# Designing a minibinder against a Fictibacillus C1q domain

The target is a C1q domain-containing protein from Fictibacillus, and the sequence used here may be a single domain of it.

Target sequence: MDLCRIPGPIVDFLPVPIGFSYFLAESTTRQVIAPNVVTPVDYTNVIYNRMNEYNAFGSQFTATRAGVYKFCAQTKVRGTTAATRGNVTLGLMVNNSVVTSLSVAGLQGTACVDANGCATSLNLSAGDVVRVVVFSTTNQSIIIESGYFEGARTS

The starting design is a helical minibinder of 63 residues: MSFEELLRAYERILAAFERDDAEYRALSERQRRLVREYAEIMARMGIPPEEGRAALEAVIRRV

The predicted pose of the binder on its target:
Amino acid sequence: MDLCRIPGPIVDFLPVPIGFSYFLAESTTRQVIAPNVVTPVDYTNVIYNRMNEYNAFGSQFTATRAGVYKFCAQTKVRGTTAATRGNVTLGLMVNNSVVTSLSVAGLQGTACVDANGCATSLNLSAGDVVRVVVFSTTNQSIIIESGYFEGARTS
Amino acid sequence: MSFEELLRAYERILAAFERDDAEYRALSERQRRLVREYAEIMARMGIPPEEGRAALEAVIRRV
Repeated sequence: MDLCRIPGPIVDFLPVPIGFSYFLAESTTRQVIAPNVVTPVDYTNVIYNRMNEYNAFGSQFTATRAGVYKFCAQTKVRGTTAATRGNVTLGLMVNNSVVTSLSVAGLQGTACVDANGCATSLNLSAGDVVRVVVFSTTNQSIIIESGYFEGARTS
Repeated sequence: MSFEELLRAYERILAAFERDDAEYRALSERQRRLVREYAEIMARMGIPPEEGRAALEAVIRRV
């Protein structure tokens, strides 16, 4: 092997970040959430997707390697009417199981509130699929107005 | 460690690369920008500087 240079065309050879999984996606459309149903949250505007582990269409991350991961998510939520009230829980689902709560926020009426948080030590196997889910105990449907979802492999 | 402390730690790591690492100095401006982006992300995500430095070295060495 030629230890003096990497073979290739004239263009810069971009390094592949071994061990650096990172994505950031944002919500691009309003999402109506029914009460008392665990619902995946849509984050379809991809800002960063370094190892192509995030699928915008399914709004889901698939780990390519086993490791410890950190995920953060945020939703800005409001009631559909002035009478809407209750709690909104934001969580992480790994494959088909909710594994942790990220945030619980109280919601009253149509004023926006934030539900946001991080899970900092999530052990994943290769192929594990991670989604943000929301669960509302409100008396009426709620609206997600915006938010983000990001994650990184930390070890 | 606070976010500000992590940012300063990663800034010191990048300064050390600029001073001491011939492979880092040989990178194009586009490649250096990528390394700086990774450092900023690692600081924001709370990756400990000793682990972050090793990951950045791997990027620089292309391994």

The site on the target combines strands and loops. The strands supply Tyr22, Tyr48, Lys70, Cys72, Glu150 to Ala152 and Thr154, while the loops supply Val16 to Phe20, Arg50 and Arg65. The starting binder meets this surface mainly through its third helix.

All structures and binding effects here are computed rather than measured, so they may be mistaken. Each round tests one or more swaps in the template, the best binder design up to that point.

## Round 1

With Ile47Leu and Glu51Asp, predicted affinity decreases. In the template, the binder's loop residue Ile47 rests against target Thr154, which Glu51 in helix 4 only grazes. The variant has no reliable modelled placement. Moving a branch and shortening an acid are both conservative changes, and their effects cannot be separated here. The template stays.

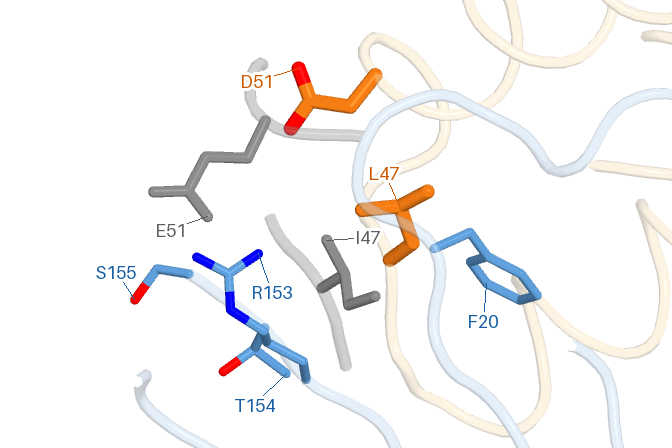
Ile47Leu and Glu51Asp near target Phe20, Arg153 and Thr154, with old side chains gray, new ones orange and target residues blue. Here and below, any dashes link polar atoms that lie close in one sampled model; only those that persist from model to model count as bonds in the text.

## Round 2

The pair Tyr38Leu and Ile47His gives a poorer predicted binder and is dropped. Binder Tyr38, in helix 3, lies against target Phe20 and Arg50 and hydrogen bonds to the latter. Leucine has neither the ring nor the hydroxyl, and histidine brings polarity to the contact with target Thr154. Either could explain why no convincing complex emerges.

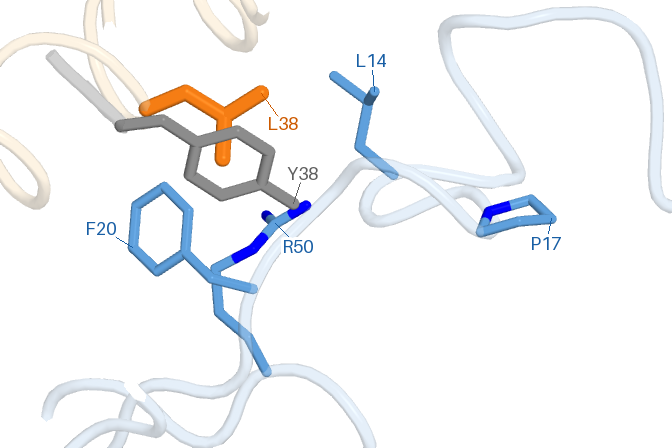
Tyr38Leu with target Pro17, Phe20 and Arg50.

## Round 3

Met1Val is predicted to strengthen binding and enters the template. Neither side chain at the binder's N-terminus makes a lasting contact with the target. The binder shifts its position, but no direct interaction of residue 1 explains the gain.

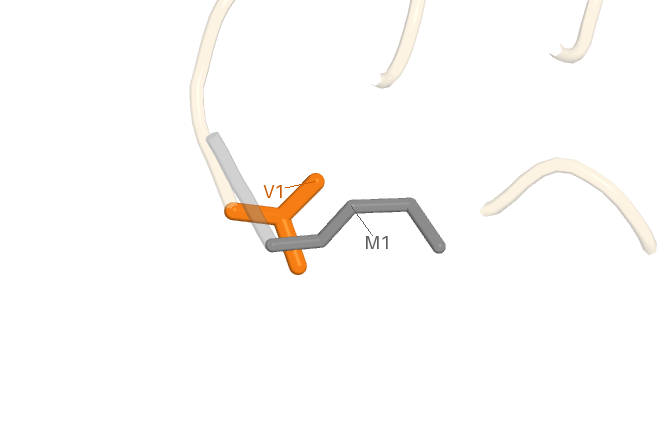
Met1Val with the old binder laid onto the new pose and no target residue near enough to draw.

## Round 4

After Met45Phe, predicted affinity decreases sharply, and the template is kept. Binder Met45, in helix 3, nestles among target Tyr22, Lys70, Glu150, Gly151 and Ala152, and its backbone hydrogen bonds to Lys70. With phenylalanine, the binder cannot be placed with confidence. This single swap suggests that the recess suits a slender, flexible hydrophobic chain better than a rigid ring.

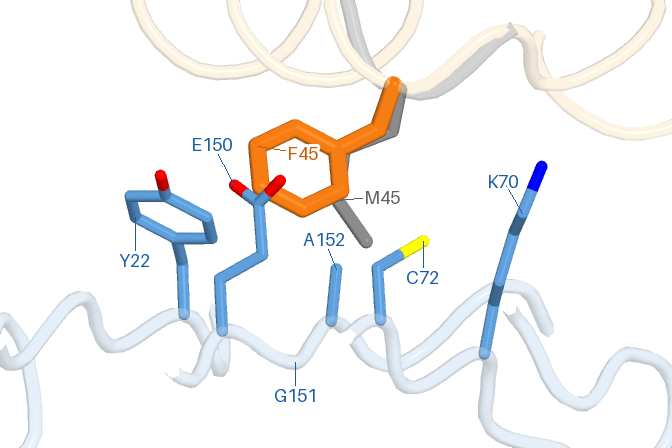
Met45Phe laid onto the earlier pose, among target Tyr22, Lys70, Cys72 and Glu150 to Ala152.

## Round 5

Tyr38Thr with Arg44Gln greatly reduces predicted binding, and neither is retained. In the current template, Tyr38 touches target Phe20 and hydrogen bonds to the backbone of target Arg153. Its helix 3 neighbour Arg44 forms a hydrogen bond to target Tyr22 and a salt bridge to target Glu150. Threonine is probably too short to stand in for tyrosine, and glutamine has no charge. The variant's binding mode is uncertain.

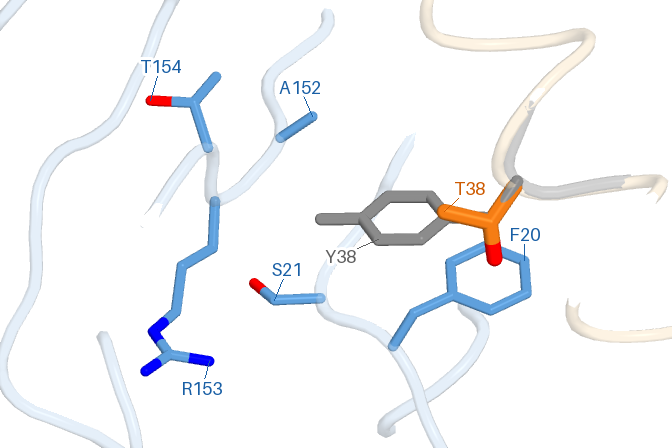
Tyr38Thr laid onto the earlier pose, near target Phe20, Ala152 and Arg153.

## Round 6

With Arg30Tyr and Gln31Glu in helix 3, predicted affinity increases, and both swaps are carried forward. Arg30 has no persistent partner, whereas Tyr30 brushes target Arg50. Glu31 lies against target Ile18 just as glutamine does, and binder Leu34 now joins it there. The added hydrophobic packing may help, as may a less positive surface near target Arg50, but neither swap is tested alone.

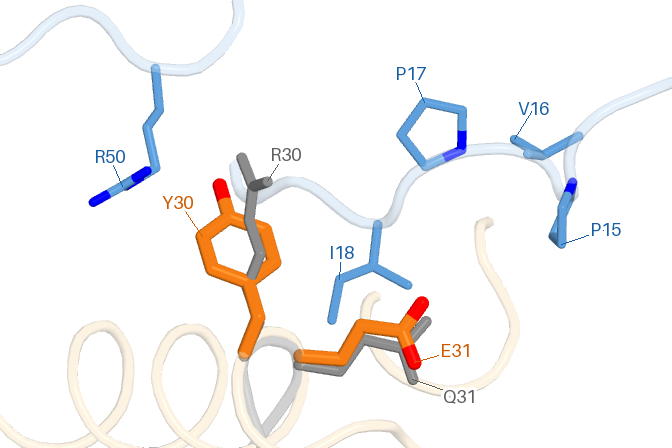
Gln31Glu and Arg30Tyr beside target Pro15 to Ile18 and Arg50.

## Round 7

Val1Met, Glu57Arg and Val63Thr together make a much better predicted binder, which becomes the template. Position 1, now methionine again, and position 57 in helix 4 have no stable target contact before or after. At the binder's C-terminus, a backbone hydrogen bond moves from target Arg153 to target Arg65.

The centre of the interface also rearranges. Binder Tyr38 trades its hydrogen bond to the target's Arg153 backbone for one to the Ile18 backbone, and settles against Gly19. Binder Met42 gains contact with target Phe20 as Leu34 and Glu37 lose it. A better seat on this target loop is a plausible cause, though no one swap can take the credit.

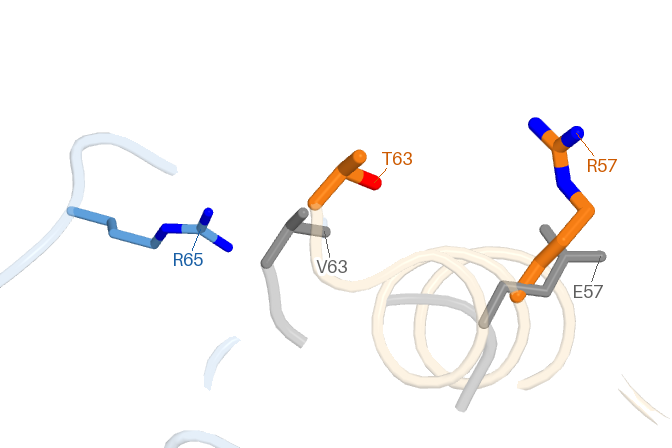
Val63Thr and Glu57Arg, with target Arg65.

## Round 8

Leu27Ile reduces predicted binding, so leucine stays. From a binder loop, Leu27 reaches target Ile18, a contact that isoleucine does not maintain. Binder Tyr38 also loses its hydrogen bond to the Ile18 backbone, and binder Ile41 leaves target Phe20. The two side chains are isomers, so shape is the likely issue.

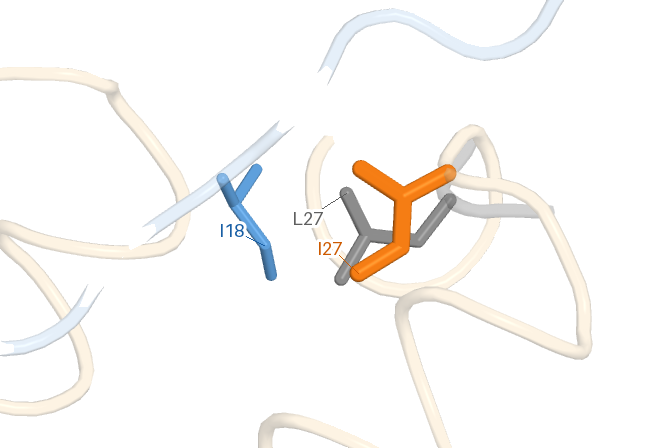
Leu27Ile beside target Ile18.

## Round 9

For Leu27Val, predicted affinity decreases steeply, and the template is unchanged. Valine also fails to hold target Ile18. Binder Tyr38 abandons target Ile18 and Gly19 and bonds to the Arg153 backbone again, while binder Glu37 stops packing against target Tyr48. Isoleucine and valine both branch next to the backbone, which may suit this loop poorly, and valine has less reach as well.

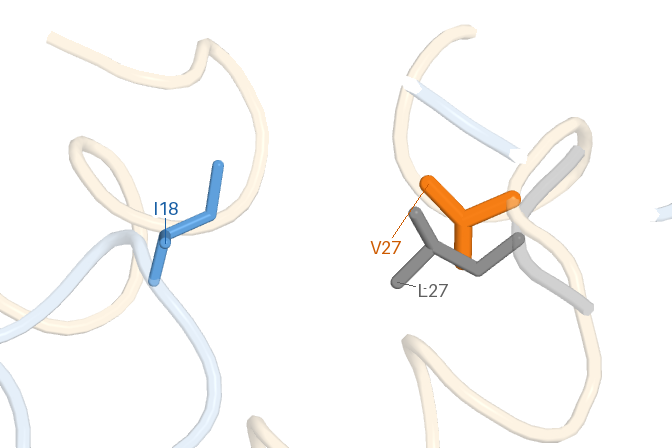
Leu27Val beside target Ile18.

## Round 10

Glu31Tyr and Glu37Asp are predicted to weaken binding greatly and are set aside. Binder Glu31 lies along target Pro17 and Ile18. Farther along helix 3, Glu37 packs against and hydrogen bonds to target Tyr48 while forming a salt bridge with target Arg50. The shorter aspartate may not reach both partners, or tyrosine may crowd the loop. With no dependable model of the complex, the cause remains open.

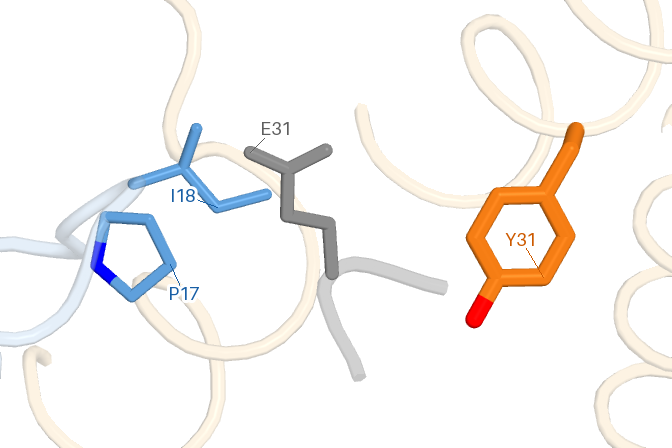
Glu31Tyr laid onto the earlier pose, beside target Pro17 and Ile18.

## Round 11

Combining Arg44Leu, Met45Tyr and Ile47Leu yields a far poorer predicted binder, which is discarded. Its position on the target is unresolved. Leucine cannot reproduce the hydrogen bond from Arg44 to target Tyr22, and the residue touching target Thr154 changes shape. Tyrosine also puts a ring in the Met45 recess, as phenylalanine does in round 4.

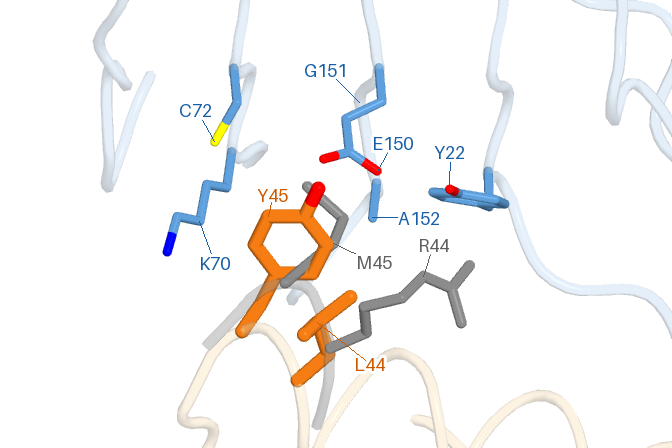
Met45Tyr and Arg44Leu laid onto the earlier pose, near target Tyr22, Lys70 and Glu150.

## Round 12

With Glu31Lys, Val35Ala and Tyr38Trp, all in helix 3, predicted binding is strongly reduced, and the template stands. The swaps reverse a charge beside target Pro17 and Ile18, trim a side chain that skims Ile18, and remove the hydroxyl that can bond to its backbone. Tryptophan may also be too bulky against target Gly19 and Phe20. No trustworthy pose is available to distinguish these possibilities.

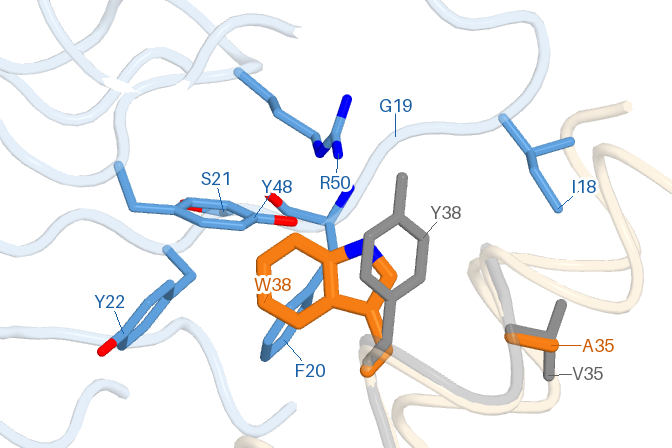
Tyr38Trp and Val35Ala laid onto the earlier pose, near target Ile18 to Tyr22, Tyr48 and Arg50.

## Round 13

Met45Glu plus Arg62Asn causes a large decrease in predicted affinity and is not adopted. Glutamate brings a negative charge to the methionine recess, close to target Lys70 but also to target Glu150. Near the binder's C-terminus, Arg62 touches target Ile18 and hydrogen bonds to the backbone of target Pro17, probably beyond the reach of asparagine. The variant finds no well-defined placement.

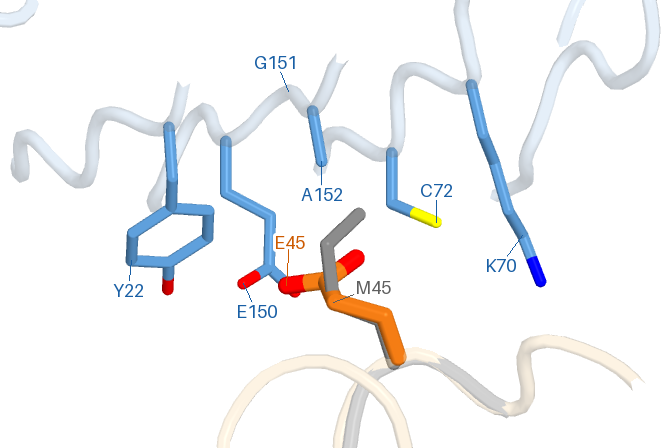
Met45Glu laid onto the earlier pose, among target Tyr22, Lys70 and Glu150.

## Round 14

Ile41Trp with Met45Tyr is a much poorer predicted binder, leaving the template as it is. Binder Ile41 fits against the aromatic target residues Phe20, Tyr22 and Tyr48, one helical turn from Met45. Large rings at both positions may hold helix 3 away from the surface, although the modelled complex is too uncertain to show this.

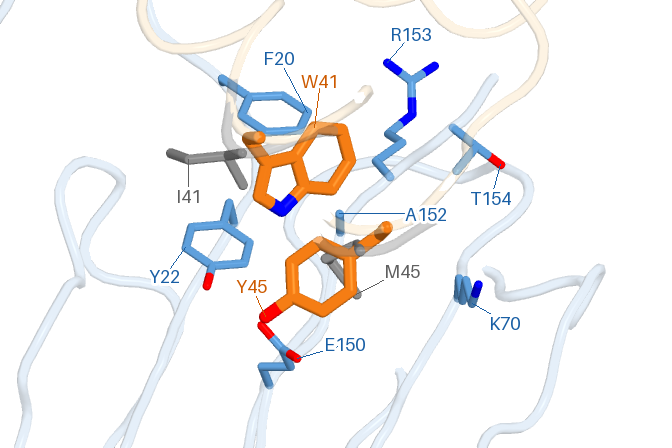
Met45Tyr and Ile41Trp laid onto the earlier pose, near target Phe20, Tyr22, Lys70 and Glu150.

## Round 15

When Glu37Ala accompanies Met45Tyr, predicted binding is again greatly reduced, and both are rejected. Alanine removes the carboxylate that engages target Tyr48 and Arg50, and no clear binding mode remains. Since this variant also has a ring at position 45, the cost of losing the acid is unknown.

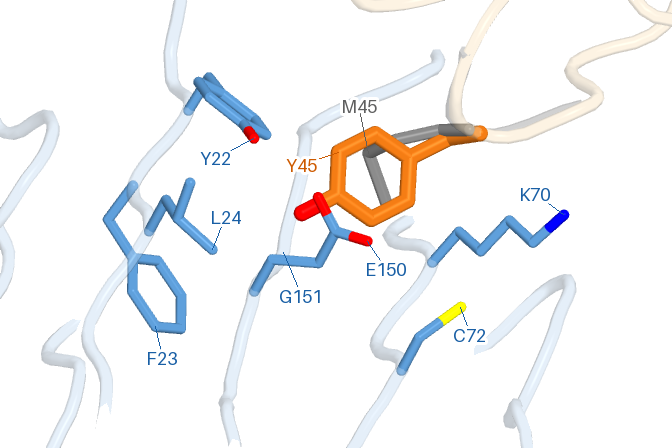
Met45Tyr laid onto the earlier pose, near target Tyr22, Lys70, Cys72 and Glu150.

## Round 16

Ile47Met is predicted to weaken binding substantially, so isoleucine remains. Methionine still rests against target Thr154, and the contacts therefore do not explain the loss. One possibility is that isoleucine's compact shape, branched next to the backbone, steadies the binder loop in a way that methionine, leucine and histidine do not.

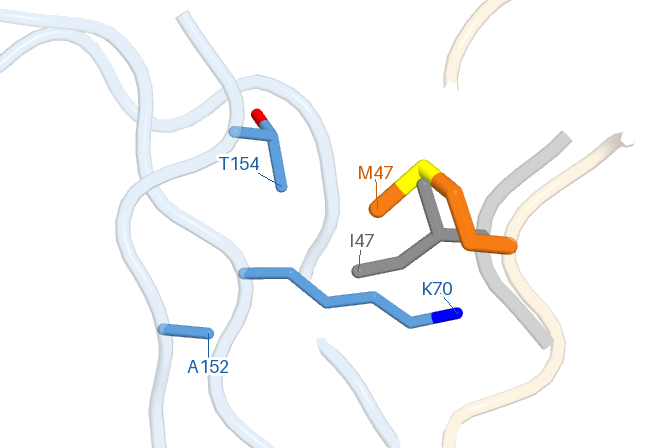
Ile47Met near target Lys70, Ala152 and Thr154.

## Round 17

With Glu31Gln and Ala55Ser, predicted affinity decreases markedly, and the template is retained. Glutamine removes the charge beside target Pro17 and Ile18. Serine adds a hydroxyl in helix 4, where alanine only lightly meets target Thr154, and is generally less favorable in a helix. The variant cannot be positioned reliably. Earlier templates carry Gln31, so it need not be the culprit.

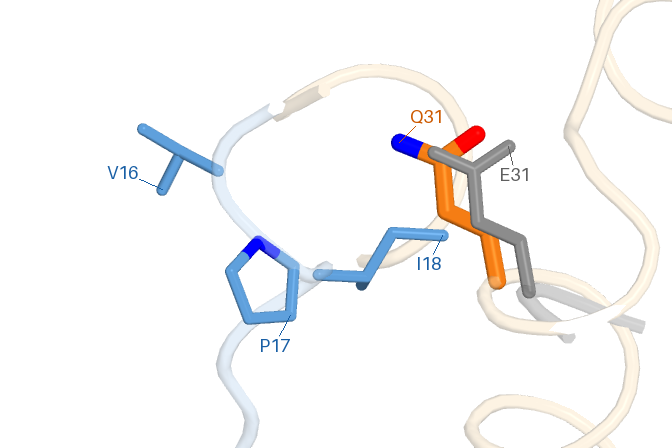
Glu31Gln beside target Val16, Pro17 and Ile18.

## Round 18

With Tyr30Trp and Val59Ile, predicted binding is improved, and both swaps are kept. Binder Tyr30 by now lies against target Pro17, and the larger tryptophan covers target Val16 too. In helix 4, Ile59 keeps valine's contacts with target Ile18 and Phe20 but not with Gly19. Fuller coverage of the hydrophobic loop is a reasonable explanation, though the share of each swap is unknown.

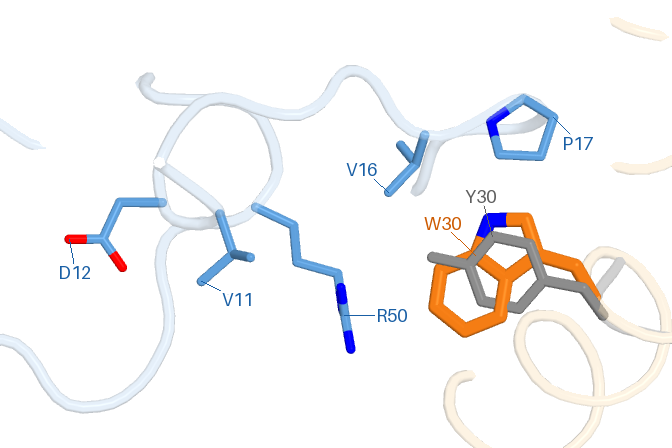
Tyr30Trp near target Val11, Asp12, Val16, Pro17 and Arg50.

## The resulting design

The round 18 variant is the best design overall, a far better predicted binder than the start, with a confidently modelled interface. Its net changes are Arg30Trp, Gln31Glu, Glu57Arg, Val59Ile and Val63Thr.

Final sequence: MSFEELLRAYERILAAFERDDAEYRALSEWERRLVREYAEIMARMGIPPEEGRAALRAIIRRT

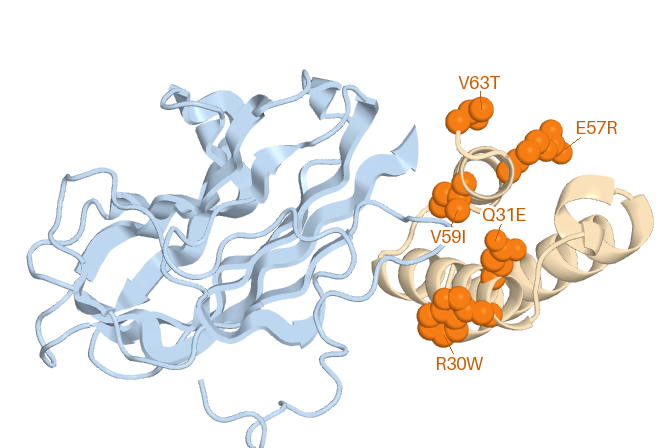
The whole final complex, with the target pale blue, the binder pale orange and side chains that differ from the start as orange spheres.

## What this target wants from a binder

The predictions favor broad, largely hydrophobic coverage of the target loop from Val16 to Phe20. Binder Trp30, Leu34, Met42 and Ile59 provide it, with Glu31 and Arg62 alongside. Tyr38 both packs there and hydrogen bonds to the target's Ile18 backbone. At binder position 27, leucine is preferred to isoleucine or valine.

On the strands, the models favor flexible, nonpolar Met45 in the recess by target Tyr22 and Lys70, and compact Ile47 against target Thr154. Aliphatic Ile41 sits against the target's aromatic cluster. Polar anchors complete the interface: binder Glu37 reaches target Tyr48 and Arg50, and Thr63 makes a backbone hydrogen bond with target Arg65.

The clearest things to avoid, each tested alone, are phenylalanine at binder position 45, methionine at 47 and branching next to the backbone at 27. Shortening Glu37, replacing Tyr38, Arg44 or Arg62, enlarging Ile41 and placing tyrosine or glutamate at 45 also accompany reduced predicted binding, but only in combinations, so those cautions are less certain.